Scientist: How does a nanobody grip a site that offers both an exposed strand edge, which calls for backbone hydrogen bonds, and an acidic helix? The target is a DUF3601 domain-containing protein from a Gammaproteobacteria bacterium.

Target: MFNKRRNKPMTNRKLMSEYYKPDGGVAKIYQVVNNLDERDAYYSIVYKDKDGVRIGTEDFPYKSIHYVEDAAENWTLGIKQLLHS

Starting nanobody: QVQLVESGGGLVQAGDSLRLACAASGITSSLNSMGWFRQAPGKEREYIARIFVDSGNTYYADSVKGRYTISRDNAKNTAYLQMNSLKPEDTANYYCAASLRRGFSITERFYNYWGQGTQVTVSS

Predicted starting complex, target first:
């Protein structure tokens, strides 16, 4: 029988890092593991403003943790900006 | 600008305790956190624990939770790692790390300063 729950997320995520702006905005970096297999994993950033409101999410399916940490830190420094501000 | 010096490593038997110290010197007023990593032979460096300088809030890796305690003496700019119920699997070179960045991370990139390491060997 076809499982109607195929759209339910089948991923777990592990918090790797939090990079904060001085005002309290944060870029949270997660390792996202598809089907509980860390070999099939990618990194994602969830951005929140100073009030804890999610203002964006960015996936990095073929990037190293270093690249993703650079992106998160660049956002906290104002070097990187999110689209649709 | 910041120097970190670890001490307190040595050879102990399984079940023993050790207390490591990490003394920070130089321009330490800008540090936001201090932490510990370890590296067993042939393995990658592993996050163990971290303490925030301002709040004293702590975090631990699951592998050491309940056995290790990180603390800090603000007046001495020194972080401590109390290691209890040591196992042979805890054998590693233990590194102190410190960060200027706001937040936390289990990754090495987050930490600006590193000590040279202190060896802990746990025999059965």
């Amino acid at each position: 029988m076809f499982n109607k729950r195929r759209n339910k997320p089948m991923t777990n995520r592990k918090l790797m890092s939090e990079y904060y702006k001085p005002d309290g905005g944060v870029a949270k970096i997660y390792q996202v593991v598809n089907n509980l297999d860390e070999r099939d994993a990618y990194y994602s950033i969830v951005y929140k403003d100073k009030d804890g409101v999610r203002i964006g999410t960015e996936d990095f399916p073929y990037k190293s943790i270093h690249y993703v940490e650079d992106a998160a830190e660049n956002w906290t420094l104002g070097i990187k900006q999110l689209l649709h501000s | 600008q910041v120097q970190l010096v670890e001490s307190g490593g040595g050879l102990v038997q399984a079940g023993d305790s050790l207390r490591l110290a990490c003394a920070a010197s130089g321009i330490t007023s800008s540090l936001n956190s201090m932490g510990w990593f370890r590296q067993a032979p042939g393995k990658e460096r592993e996050y163990i624990a971290r303490i925030f300088v301002d709040s004293g809030n702590t975090y631990y890796a699951d592998s050491v939770k309940g056995r290790y305690t990180i603390s800090r003496d603000n007046a001495k700019n020194t972080a401590y790692l109390q290691m209890n119920s040591l196992k042979p699997e805890d054998t590693a070179n233990y590194y102190c790390a410190a960060s200027l960045r706001r937040g936390f991370s289990i990754t090495e990139r987050f930490y600006n300063y590193w000590g040279q390491g202190t060896q802990v060997t746990v025999s059965s």

Colleague: The binder's CDR3 pairs with the target's strand from Met16 to Tyr20 and reaches the helix bearing Glu69, Asp70 and Glu73. Numbering is sequential along each chain. All structures and outcomes here are predicted, not measured.

Scientist: Binder Arg109 forms salt bridges with target Asp70 and Glu73, hydrogen-bonds to Tyr19 and lies against His66 and Glu69. Give me a call on R109M: keep, cut or indifferent?

Colleague: Cut; predicted binding worsens. Methionine still touches target His66 and Glu69 but loses the polar bonds, so the charge probably matters.

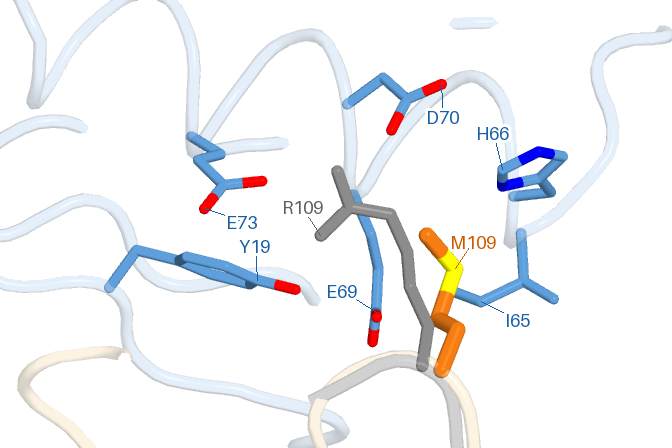
R109M beside target Tyr19, Asp70 and Glu73, with the old side chain gray, the new one orange and target residues blue. The close-ups each come from a single predicted structure, whose polar contacts are dashed; the text follows the consensus of the predictions, so the two can differ.

Scientist: Binder Arg102 makes a backbone hydrogen bond with target Tyr20. Should we expect R102T to help?

Colleague: No, expect a decline. Threonine keeps that bond and rests against Tyr20, so the contacts don't explain the loss.

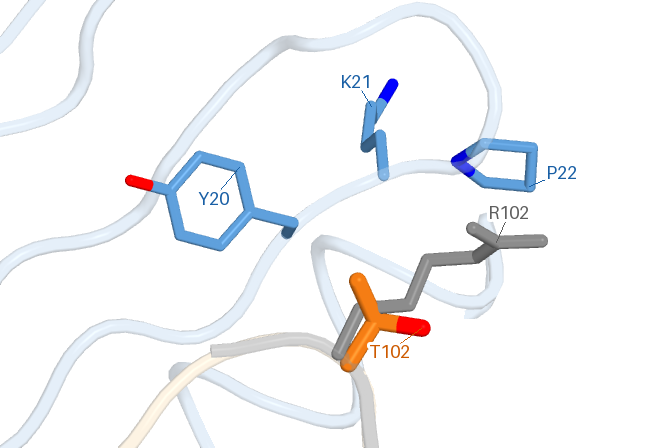
R102T near target Tyr20, Lys21 and Pro22.

Scientist: Binder Phe104 lies against target Leu15 and Glu18, pairing backbones with the latter. Does F104G lose or gain affinity?

Colleague: It gains predicted affinity and becomes the working design. The backbone bond survives, and binder Arg50, Phe52 and Tyr59 now reach target Glu18, Tyr20 and Leu15, respectively. Removing the ring may let them approach, outweighing a few contacts lost by binder Ser105 and Arg109.

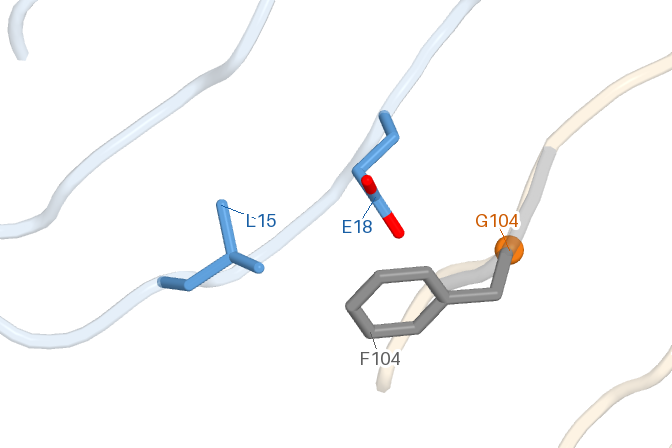
F104G beside target Leu15 and Glu18.

Scientist: Binder Arg102 now touches target Tyr20 as well as bonding to its backbone. Should I prioritize R102V?

Colleague: No; predicted binding falls sharply. The binder shifts, valine meets target Pro22 and Leu77, and binder Gly104 takes over the Tyr20 bond. The new contacts of binder Arg50, Phe52 and Tyr59 are lost. A short, branched side chain seems unsuitable here.

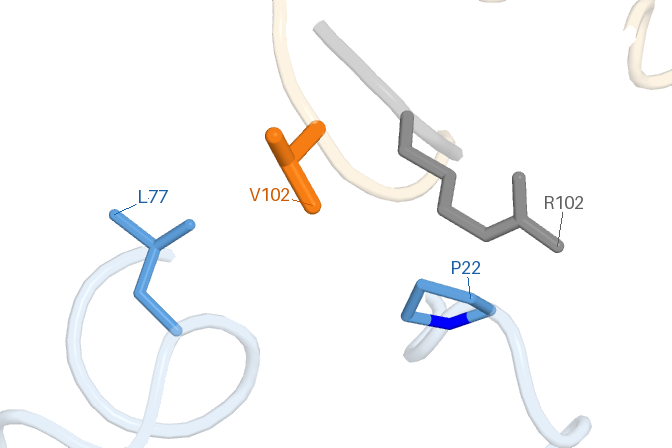
R102V near target Pro22 and Leu77, with the old binder laid onto the new pose.

Scientist: Binder Thr107 touches target Ile65 and hydrogen-bonds to Glu69. Which way does T107Y shift affinity?

Colleague: Steeply downward, in the prediction. Tyrosine bonds to target His66 and still touches Glu69, but leaves Ile65, while binder Arg109 loses its Glu69 contact. In this setting, the ring may crowd the helix.

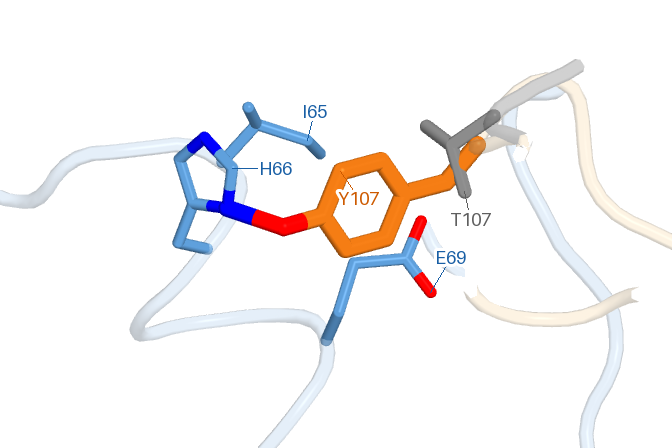
T107Y beside target Ile65, His66 and Glu69.

Scientist: Binder Asn32, in CDR1, has no steady contact, Gly104 pairs with target Glu18, and Ile106 pairs with and touches Met16. Keep or cut N32H+G104W+I106V?

Colleague: Keep; modelled binding improves, making this the working design. Tryptophan covers target Leu15 through Glu18, adding hydrogen bonds to Glu18 and the Ser17 backbone. Valine preserves the Met16 contacts, and histidine makes no steady ones. Tryptophan is a plausible contributor, but this trial cannot divide the credit.

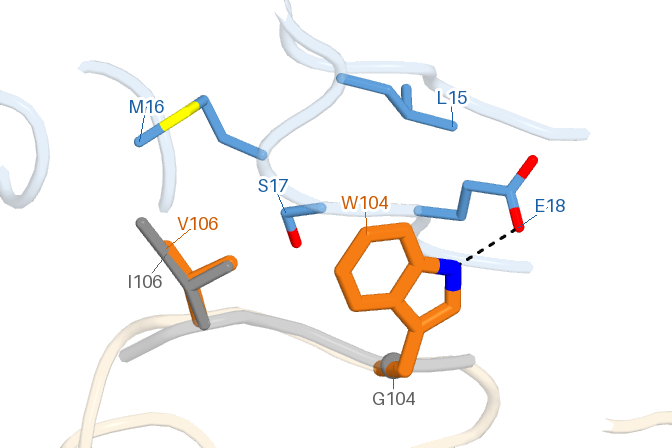
G104W+I106V along target Leu15 through Glu18.

Scientist: Binder Arg102 now touches target Tyr20 and Pro22, Gly103 grazes Glu18 and Tyr20, and Phe110 rests on Tyr19. Would R102T+G103I+F110W improve things?

Colleague: No, expect a large decline. Isoleucine meets target Tyr19, and the new tryptophan bonds to Tyr19 and Glu69, but threonine loses the Tyr20 backbone bond. Strand pairing may be disturbed, though no single mutation can be blamed.

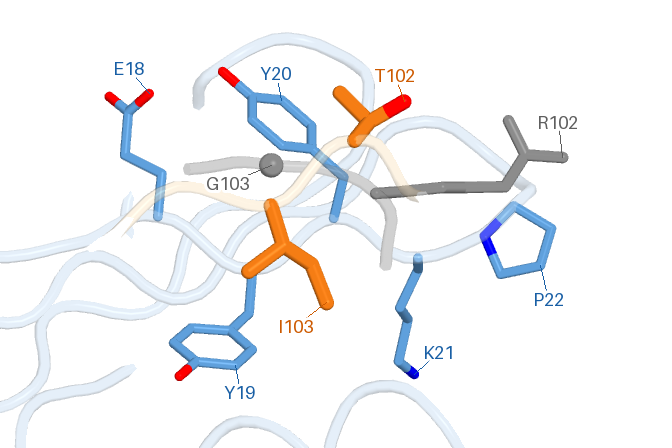
R102T+G103I along target Glu18 through Pro22.

Scientist: Binder Thr107 still touches target Ile65 and bonds to Glu69. Does T107Y lose or gain affinity in the present working design?

Colleague: It gains predicted affinity and is carried forward. This time the ring lies against target Met16, Ile65 and Glu69, and binder Arg109 gains a salt bridge with Glu69, though Ser105 loses its bond there. The three mutations adopted since the earlier attempt apparently let tyrosine settle between strand and helix.

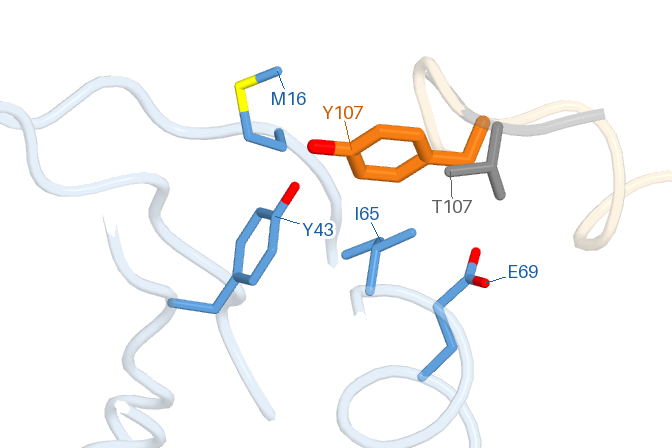
T107Y among target Met16, Tyr43, Ile65 and Glu69.

Scientist: Binder Phe110 rests on target Tyr19. Is F110W worth prioritizing?

Colleague: No; predicted binding drops a long way. Tryptophan touches the same Tyr19, so the contacts offer no explanation. The larger ring may fit the loop poorly.

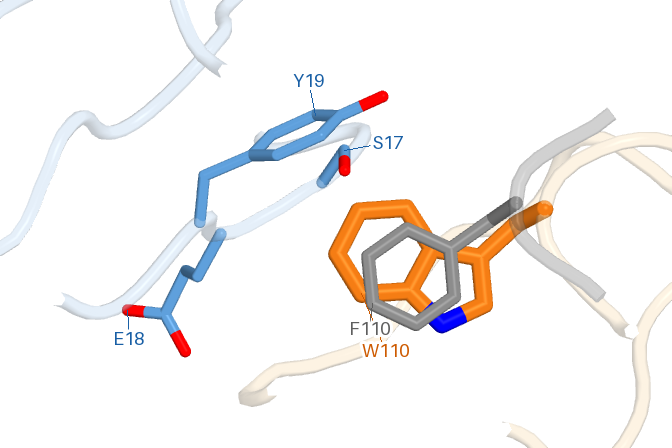
F110W near target Ser17, Glu18 and Tyr19.

Scientist: Binder Arg102 touches target Tyr20 and Pro22, Ser105 bonds to Ser17, and Tyr107 touches Met16, Ile65 and Glu69. Predict the direction for R102L+S105G+Y107W.

Colleague: Downward; affinity likely drops. Leucine keeps arginine's contacts, and tryptophan additionally reaches target Ser17, Ile29 and Tyr43. However, glycine loses the Ser17 bond, and binder Arg109 loses its bond to the His66 backbone and trades its Glu69 salt bridge for Glu73. The extra packing may not repay those changes.

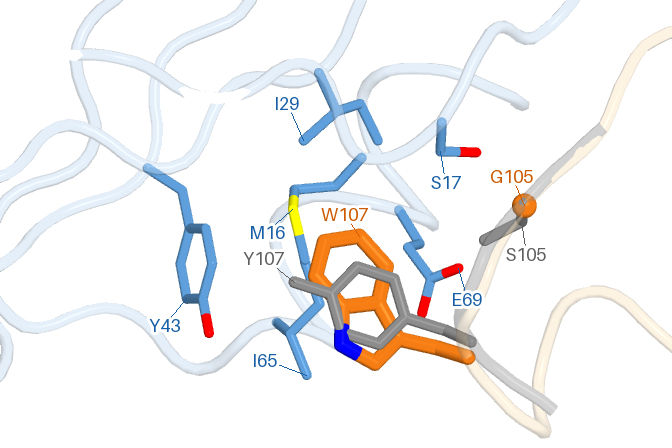
S105G+Y107W near target Met16, Ser17, Ile29, Tyr43, Ile65 and Glu69.

Scientist: Binder Trp104 covers target Leu15 through Glu18 and bonds to Ser17 and Glu18. What's your call on W104F?

Colleague: Cut; computed binding worsens. Phenylalanine covers the same residues and keeps the Glu18 backbone pairing, but the other hydrogen bonds disappear. Since glycine also beat phenylalanine earlier, bulk alone seems insufficient; tryptophan's ring NH may make its size worthwhile.

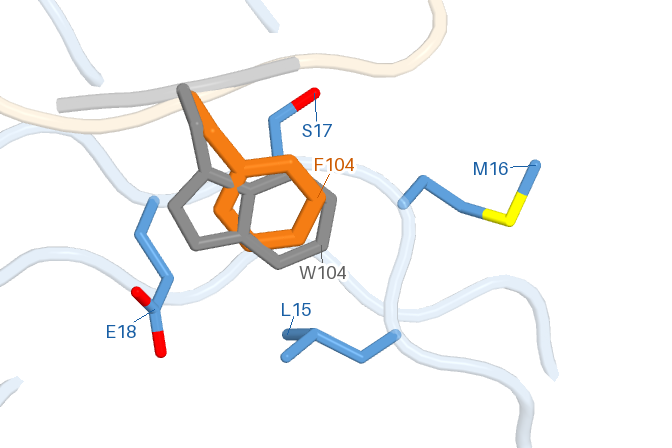
W104F along target Leu15 through Glu18.

Scientist: Binder Ser105 sits against target Ser17 and hydrogen-bonds to it. Should we expect an improvement from S105W?

Colleague: No, expect a severe decline. The prediction finds no reliable placement for the binder, so new contacts are unknown. There is probably too little room for tryptophan.

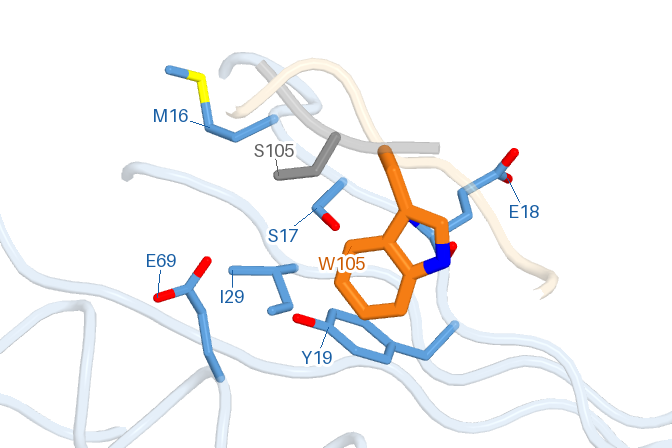
S105W near target Ser17, Tyr19 and Glu69, with the variant laid onto the earlier design's pose.

Scientist: Binder Arg102 touches target Tyr20 and Pro22, Gly103 skims Glu18 and Tyr20, and Ser105 bonds to Ser17. Does R102L+G103A+S105G gain or lose affinity?

Colleague: It loses a great deal of predicted affinity. Leucine preserves the contacts and alanine meets target Tyr19, but the Ser17 bond goes, and binder Trp104 and Val106 stop packing against Met16. The loop may sit less snugly, though the cause isn't isolated.

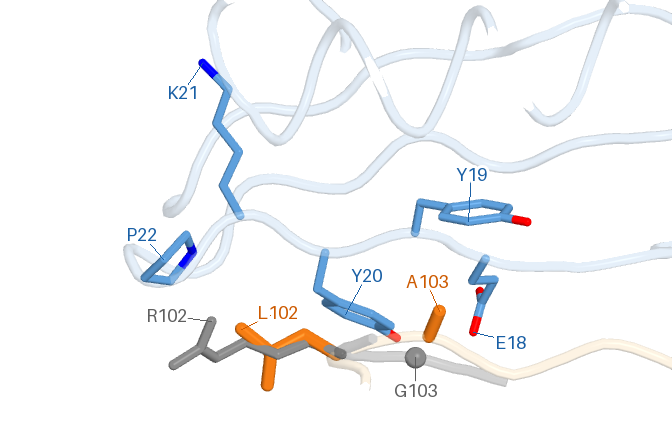
R102L+G103A along target Glu18 through Pro22.

Scientist: Binder Phe110 has target Tyr19 as its only partner. Should I prioritize F110R?

Colleague: No; modelled binding falls heavily, although arginine bonds to target Tyr19 and forms salt bridges with Glu69, Asp70 and Glu73. Binder Ser105 leaves target Ser17, and Arg109 loses its His66 backbone bond. With tryptophan also faring badly, phenylalanine's particular shape may support the loop.

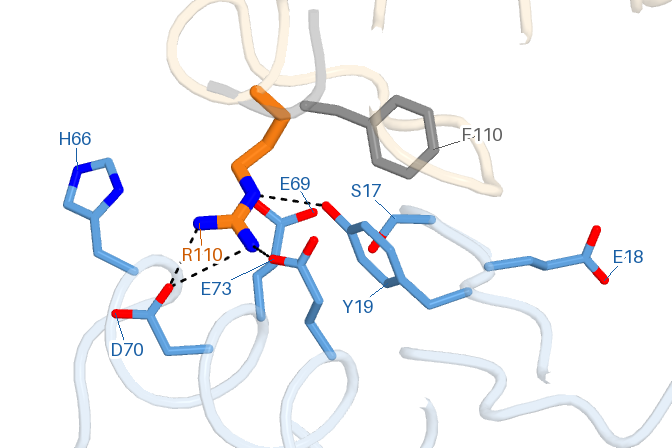
F110R near target Tyr19, Glu69, Asp70 and Glu73.

Scientist: Binder Arg109 bonds to the backbone of target His66 and forms salt bridges with Glu69 and Asp70. Which direction for R109W?

Colleague: Far downward in predicted affinity, with no trustworthy binding arrangement. As with methionine, the charge is gone, and added bulk probably compounds the loss.

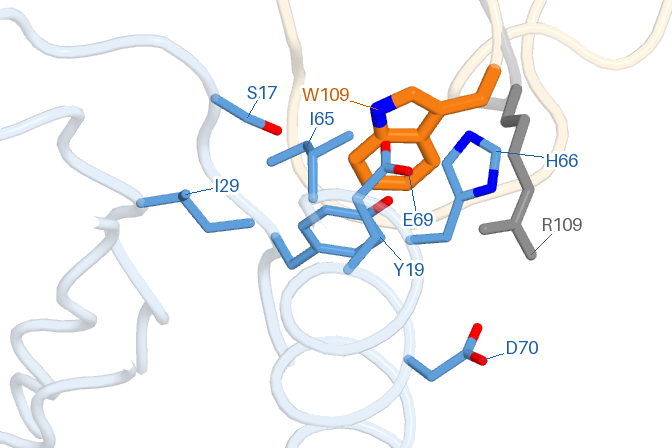
R109W near target His66, Glu69 and Asp70, with the variant laid onto the earlier design's pose.

Scientist: Binder Gly103 only brushes target Glu18 and Tyr20. Keep or cut G103S?

Colleague: Cut; predicted binding is much worse. Serine bonds to the backbone of target Tyr20, while binder Arg102 loses its own bond there and its Pro22 contact. Every variant replacing this glycine fares badly, suggesting the loop needs its small size or flexibility.

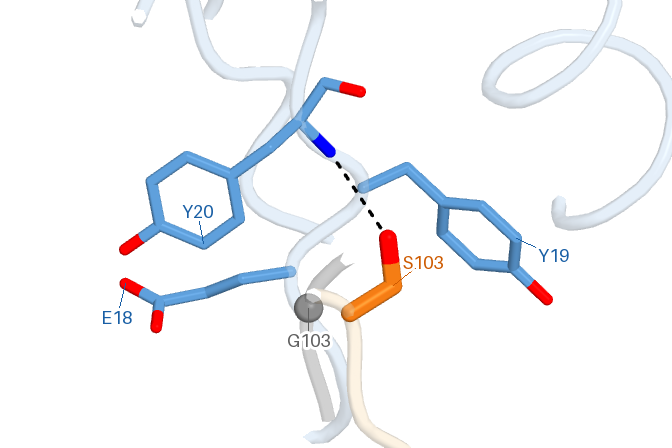
G103S beside target Glu18, Tyr19 and Tyr20.

Scientist: Binder Arg102 pairs with target Tyr20 and touches both it and Pro22. Would R102K improve the binder?

Colleague: Expect no meaningful change, so arginine stays. Lysine keeps the Tyr20 contacts but not Pro22. Given the losses with threonine and valine, length or positive charge seems to matter, even without a salt bridge.

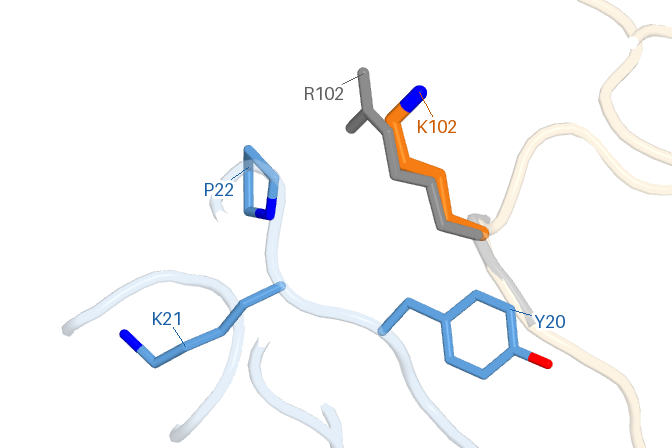
R102K near target Tyr20, Lys21 and Pro22.

Scientist: Which design comes out best, and what does this target want?

Colleague: The best carries N32H+F104W+I106V+T107Y. It is predicted to bind far better than the start, with a confidently modelled interface.

Final nanobody: QVQLVESGGGLVQAGDSLRLACAASGITSSLHSMGWFRQAPGKEREYIARIFVDSGNTYYADSVKGRYTISRDNAKNTAYLQMNSLKPEDTANYYCAASLRRGWSVYERFYNYWGQGTQVTVSS

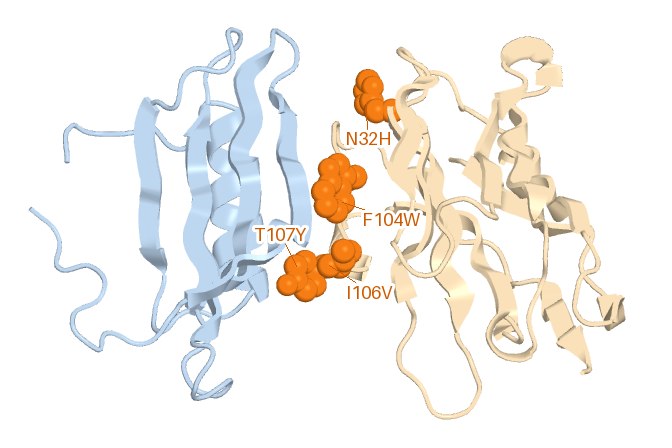
The final complex, with the target pale blue, the binder pale orange and side chains differing from the start as orange spheres.

Colleague: The predictions favor a CDR3 whose positions 102, 104 and 106 pair backbones with target Tyr20, Glu18 and Met16. Along that stretch, the binder does best with arginine or lysine at 102, glycine at 103, tryptophan at 104, serine at 105 and an aliphatic residue such as valine at 106.

On the helix side, they favor binder Arg109 against target Glu69 and Asp70, while Arg101, never varied, pairs with Glu73. Binder Phe110 suits target Tyr19, and Tyr107 suits Met16 and Ile65, but only alongside the other adopted mutations.

They argue against short, branched residues at binder position 102, a side chain at 103, bulk at 105, neutral replacements at 109, and tryptophan or arginine at 110. Extra contacts often fail to help when existing hydrogen bonds to the strand or helix are lost.